The starting design is a 94-residue helical minibinder directed at a response regulator transcription factor from Microbacteriaceae, whose sequence here may represent a single domain. All structures and effects on binding that follow are computed predictions, not measurements.

Target: MHAPAFSRRAREAIARLGPPTSPRSPLSPLSPREAEVAELVGAGMTNREVAHRLFLSERTVENHVSNILQRLGLPNRAAVAAWVSRQHPA

Starting design: SIYRERFDRELIEIIFLADKFSGGDEELFERLVSNLIRIREVFYEGVKNEDFKEYVNDFMIYAKEKIKNEEQKKIYEEIKKAFELLIKINKESQ

Computed backbone of the complex, before any changes:
């Protein structure tokens, strides 16, 4: 007997489509995706770690970091982490 | 809303396509599903169409890198068409 028209794992995945969650906080002027990446960079994650966390290719993460630098006018990755730190005052 | 119902209906089709695309690779399937759930959250948050497309593009790049055979390529193209409809739904919901 073959699986039903939809596999068990696909049906379980559909069941995970629950009610909407709360919106994440923006990091203007970054796009929502760029903000997700920037937060993880600010937490000290490598591009590989960010890619694993967000289920993206490493190339995609590299591109997002590059776009973040360009949009924020920052010279390097360490500057992104410093910038993110300033967005979260103690 | 009618847009959320239409979106979810089309997203479910993409989950089925991701299942076929992944085949016996359980880890790949889980990664694709996690990505799709995030895309749905983004739609529900009401982000502007340009930002929504960024999430779709990220998914498509990831999936394209996983293509190893002609069958997966055919399924990839079906997923691409389904996302074109999701982008349209998002634009109309603006």

Binder helix 1 lies along a largely nonpolar target surface formed by F6, A10, I14 and L17. Helix 2 runs past target R9, A13 and R16, and also reaches the loop containing G18 and the one containing F55. Helix 3 meets a more polar patch around target R33, E36 and H64. Each candidate is made from the best design so far, the incumbent, and replaces it only by improving on it.

## Candidate 1: E26D

Binder E26, in helix 2, rests against target R9 and forms a salt bridge with it. With E26D, the binder is predicted to hold the target about as avidly as the incumbent. Aspartate keeps the salt bridge, although neither it nor binder D19 now packs against R9. The charge pairing probably matters more than the snug fit.

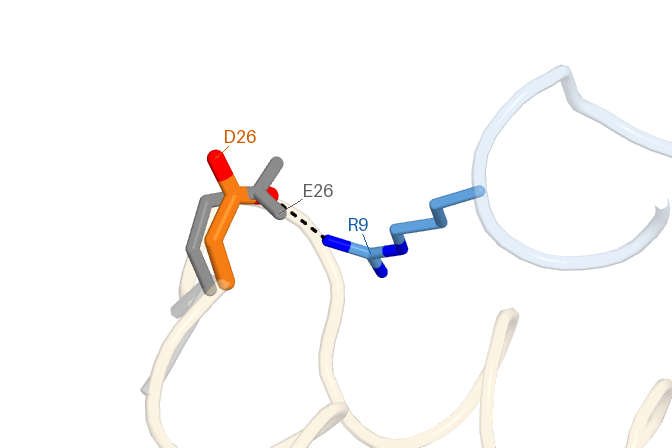
E26D beside target R9, with the old side chain in gray, the new one in orange and the target in blue. Here and below, any dashes link polar atoms that lie close in one sampled model; the text goes by what most predictions agree on, which may be fewer bonds.

## Candidate 2: E65T

Binder E65, in helix 3, only grazes target S57 and R59. If threonine replaces it, the incumbent is expected to remain by far the better binder. The candidate cannot be placed reliably on the target. Such light contacts do not explain so large a loss, though a β-branched residue may unsettle the helix.

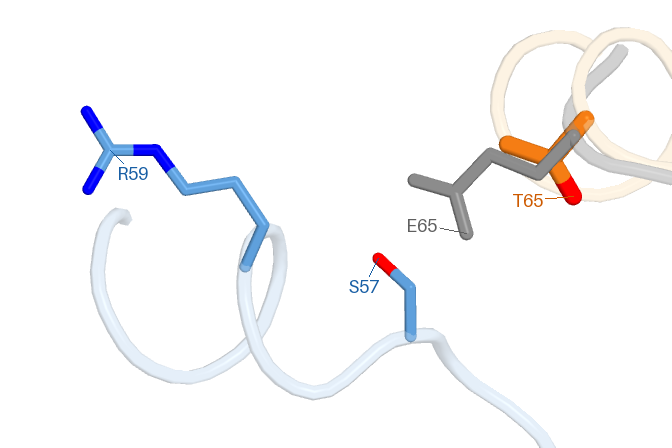
E65T with target S57 and R59.

## Candidate 3: R31Q

In helix 2, binder R31 leans on target F55. Incorporating R31Q is predicted to boost affinity, and this candidate becomes the incumbent. Glutamine lies against the same ring, so the contacts offer no clear explanation. Shedding a positive charge may help against a binding surface rich in arginine.

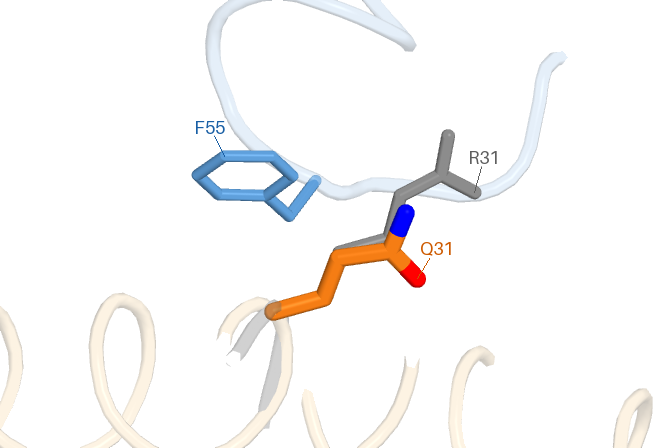
R31Q beside target F55.

## Candidate 4: E54Y

Binder E54, in helix 3, hydrogen-bonds to target S31 and touches R33 and H64, while lying near the like charge of target E34. E54Y registers as a large regression in computed binding. No dependable bound arrangement emerges. The bulky ring may fit poorly here, and losing glutamate's polar interactions probably outweighs any relief from repulsion.

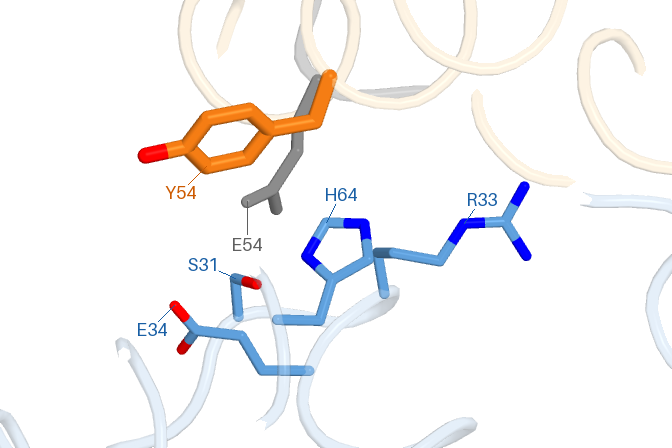
E54Y among target S31, R33, E34 and H64.

## Candidate 5: D58L

One turn further along helix 3, binder D58 forms a salt bridge with target R33, hydrogen-bonds to H64 and fits against L56 and T60. The binder with D58L is expected to bind far less avidly than the incumbent, and its position on the target becomes uncertain. Leucine branches much as aspartate does but offers neither charge nor hydrogen bonding, which suggests that shape alone is insufficient.

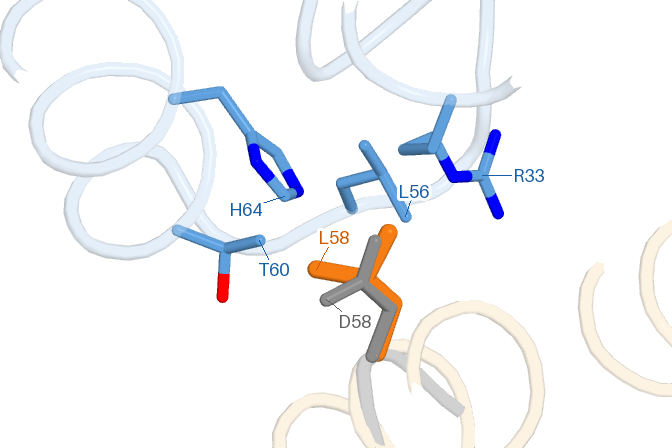
D58L laid onto the earlier design's pose, with target R33, L56, T60 and H64.

## Candidate 6: I15V

Binder I15, in helix 1, nestles among target A10, I14 and L17. If it is trimmed to valine, the incumbent is roughly matched in predicted binding. Valine keeps A10 and I14 but no longer reaches L17. Binder L11 also loses L17, binder D19 gives up its hydrogen bond to target S7, and binder I37 moves from target R16 to L17. This repacking may compensate for the smaller side chain.

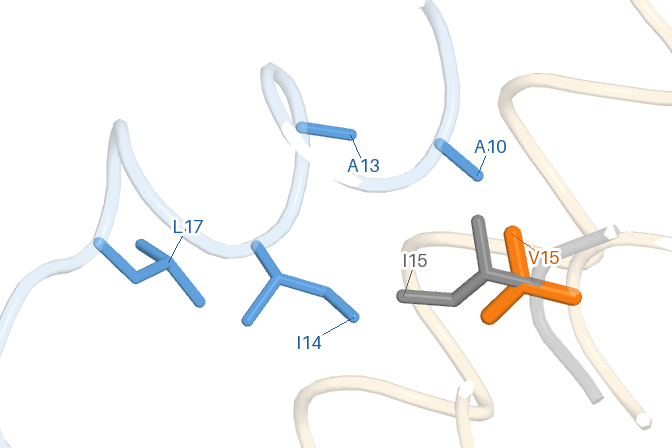
I15V with target A10, A13, I14 and L17.

## Candidate 7: Q31H

The incumbent's Q31 sits in helix 2 against target F55. Incorporating Q31H leaves modelled affinity essentially unaltered, so glutamine stays. Histidine maintains the F55 contact, and elsewhere binder E41 gains a salt bridge to target R24. A mostly neutral ring seems to serve as well as a neutral amide.

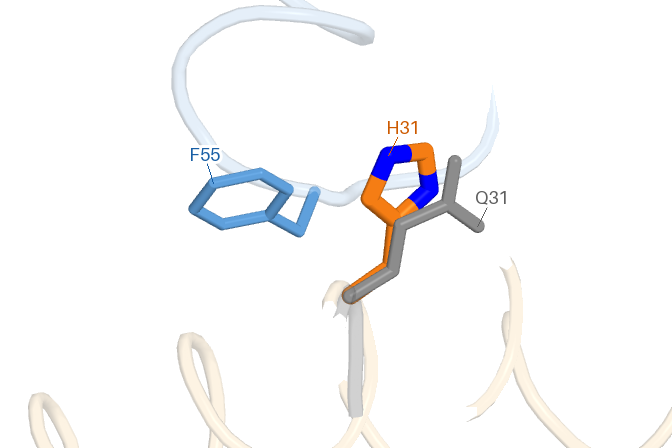
Q31H beside target F55.

## Candidate 8: D58W

Tryptophan now replaces binder D58, the helix 3 partner of target R33, L56, T60 and H64. The predicted result is a steep decline in binding from the incumbent. The complex has no well-defined geometry, plausibly because the large indole both crowds the site and leaves R33 without its countercharge.

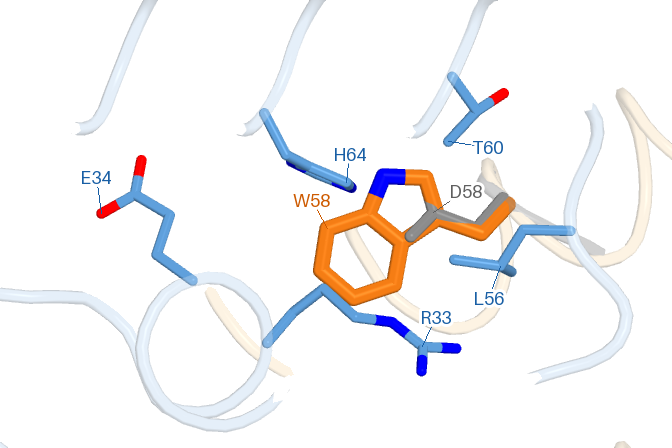
D58W laid onto the earlier design's pose, with target R33, E34, L56, T60 and H64.

## Candidate 9: R38H

Binder R38, in helix 2, makes a salt bridge with target E36. The binder with R38H is computed to bind about as tightly as the incumbent, which is retained. Histidine lies against E36 and hydrogen-bonds to it, apparently a fair exchange for the ion pair.

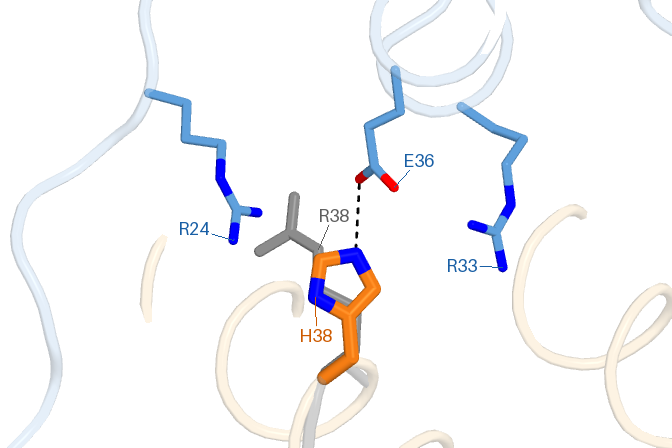
R38H with target R24, R33 and E36.

## Candidate 10: D58E

D58E adds a methylene to the helix 3 aspartate that pairs with target R33 and H64 and touches L56 and T60. If this substitution goes ahead, the incumbent is predicted to be much the stronger binder. The candidate finds no convincing placement despite keeping its charge. The carboxylate evidently may need to sit at a particular distance from the helix.

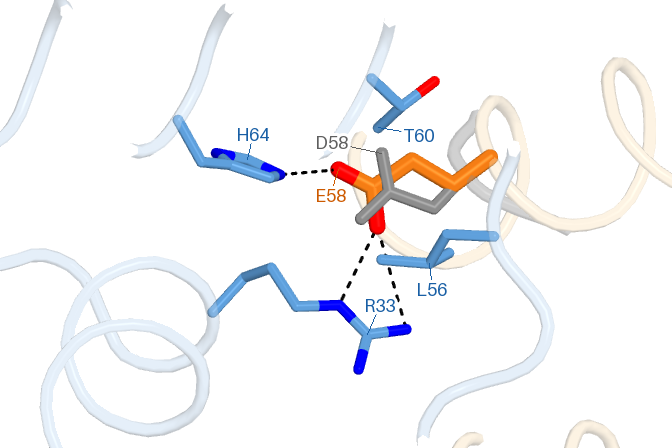
D58E among target R33, L56, T60 and H64.

## Candidate 11: F29Y

The ring of binder F29, in helix 2, contacts target R9 and A13. Incorporating F29Y is expected to make little difference to affinity, and phenylalanine is kept. Tyrosine touches only R9. Binder L11 and I15 lose target L17 as binder I37 picks it up, and binder F16 loses target A10. This region appears able to rearrange at little cost.

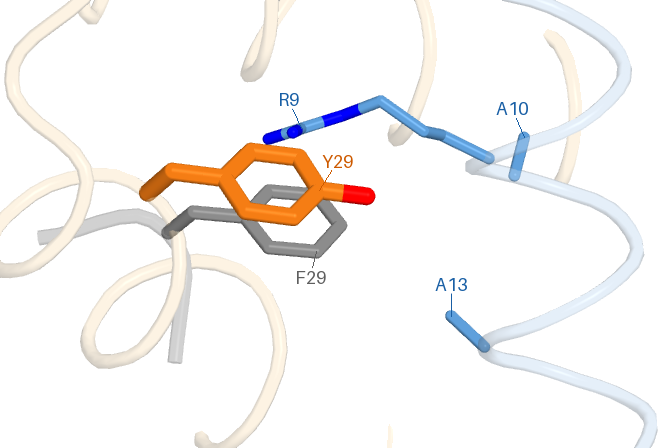
F29Y with target R9, A10 and A13.

## Candidate 12: Y55M

Binder Y55, in helix 3, lies against target P32, R33 and E36, hydrogen-bonding to E36 and to the backbone of R33. Y55M amounts to a severe regression in modelled binding, with no trustworthy structure for the complex. Flexible methionine probably cannot stand in for a flat ring tipped with a hydroxyl, although this substitution does not separate the value of those features.

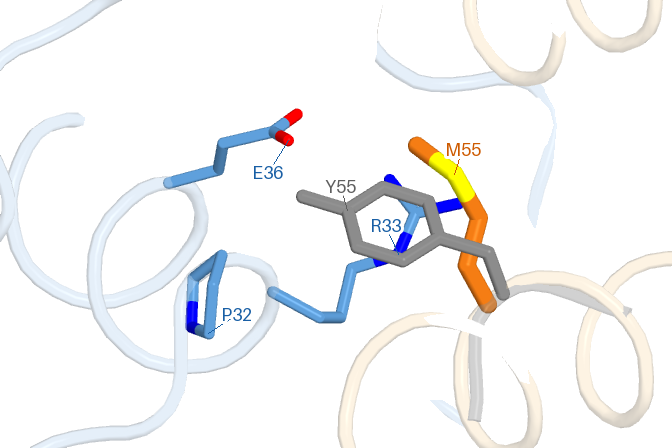
Y55M laid onto the earlier design's pose, with target P32, R33 and E36.

## Candidate 13: Q31Y

Q31Y places a large aromatic residue in helix 2, where glutamine meets target F55. This binder is predicted to be about as avid as the incumbent and is not adopted. Tyrosine keeps F55 and adds packing and a hydrogen bond with target H52, while binder Y62 shifts from target F55 to S57. The comparable showing of glutamine, histidine and tyrosine suggests that the earlier gain comes from removing arginine.

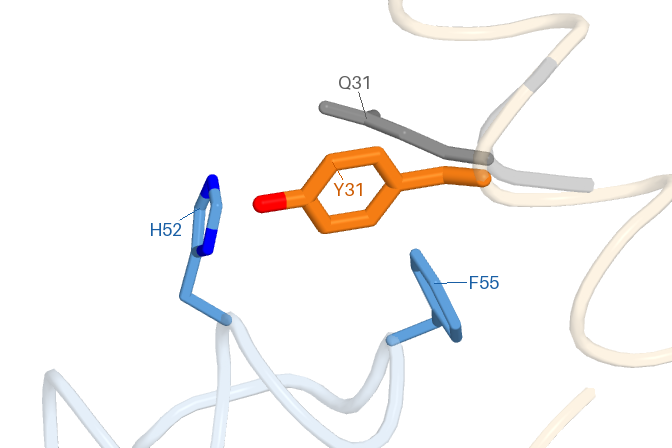
Q31Y beside target H52 and F55.

## Candidate 14: R40H

Binder R40, in helix 2, touches target L17 and donates a hydrogen bond to the backbone of G18. If histidine takes its place, the incumbent is far outperformed in predicted binding, so R40H is carried forward alongside R31Q. Histidine gives up the hydrogen bond and settles against both L17 and G18. Elsewhere, binder N35 gains a hydrogen bond to the backbone of target L54. A compact ring may suit this loop better, and reduced positive charge may again contribute.

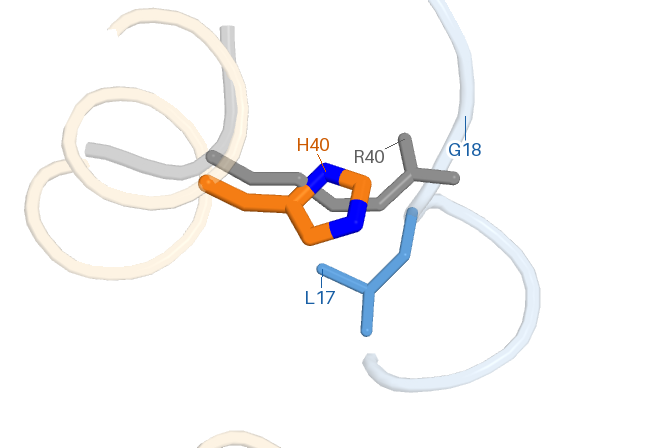
R40H with target L17 and G18.

## Candidate 15: D58N

D58N turns the helix 3 carboxylate that sits among target R33, L56, T60 and H64 into an amide of similar size. Incorporating it is predicted to reduce affinity sharply. The binder shifts, and N58 has no persistent partner on the target. Binder I15 gains target A13, but binder S34, N35 and D51 lose their respective interactions with target F55, L54 and P32. Together with the leucine, tryptophan and glutamate results, this implies that the site needs both aspartate's charge and its short reach.

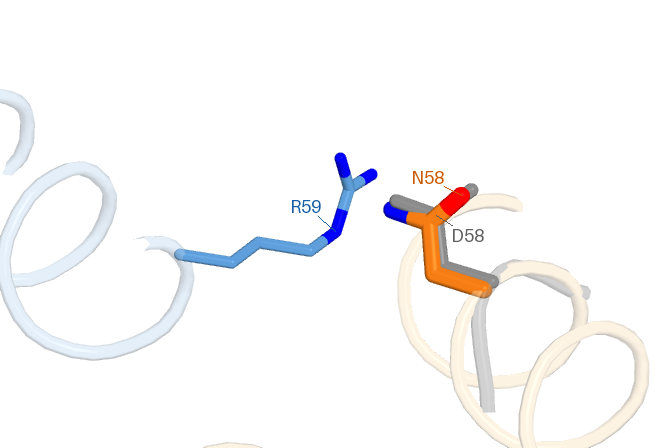
D58N with target R59, the old binder laid onto the new pose.

## Candidate 16: E54R

E54R reverses the charge of the helix 3 glutamate that hydrogen-bonds to target S31, contacts R33 and H64, and lies close to E34. The computed outcome is a major loss of binding relative to the incumbent. Arginine forms a salt bridge with E34, but it forfeits the old contacts and approaches the positive charge of target R71. Binder N35 also loses its bond to target L54. As with tyrosine, glutamate's interactions seem worth more than the removal of its repulsion.

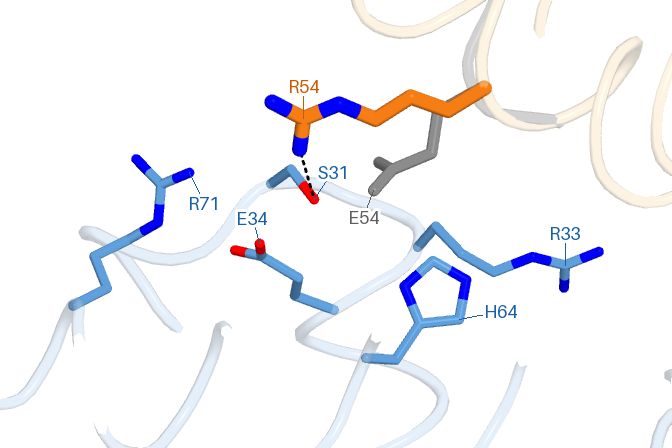
E54R among target S31, R33, E34, H64 and R71.

## The final design and what the target wants

The best design is candidate 14, which carries R31Q and R40H. It is predicted to bind far better than the starting design, and its interface is modelled with confidence.

Final design: SIYRERFDRELIEIIFLADKFSGGDEELFEQLVSNLIRIHEVFYEGVKNEDFKEYVNDFMIYAKEKIKNEEQKKIYEEIKKAFELLIKINKESQ

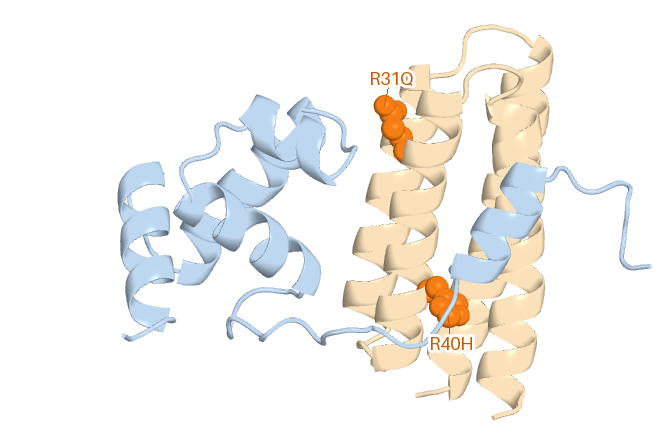
The final complex, with the target in pale blue, the binder in pale orange and the substituted side chains Q31 and H40 as orange spheres.

The predictions favor preserving the polar face of binder helix 3. Position 58 calls for aspartate against target R33 and H64, with longer or uncharged replacements best avoided. Position 55 prefers tyrosine to methionine beside target P32, R33 and E36, and position 54 prefers glutamate to tyrosine or arginine despite the nearby acid. E65, which hydrogen-bonds to target S57 in the final model, is also worth keeping, though only threonine is tested against it.

Helices 1 and 2 supply nonpolar packing and polar pairings that tolerate conservative substitutions at binder positions 15, 26, 29 and 38. The predicted gains come from replacing arginines that face uncharged target residues: glutamine, histidine or tyrosine suits position 31 beside target F55, and histidine suits position 40 against target L17 and G18. Where arginine pairs with a target acid, as at position 38, the same change to histidine brings no predicted benefit.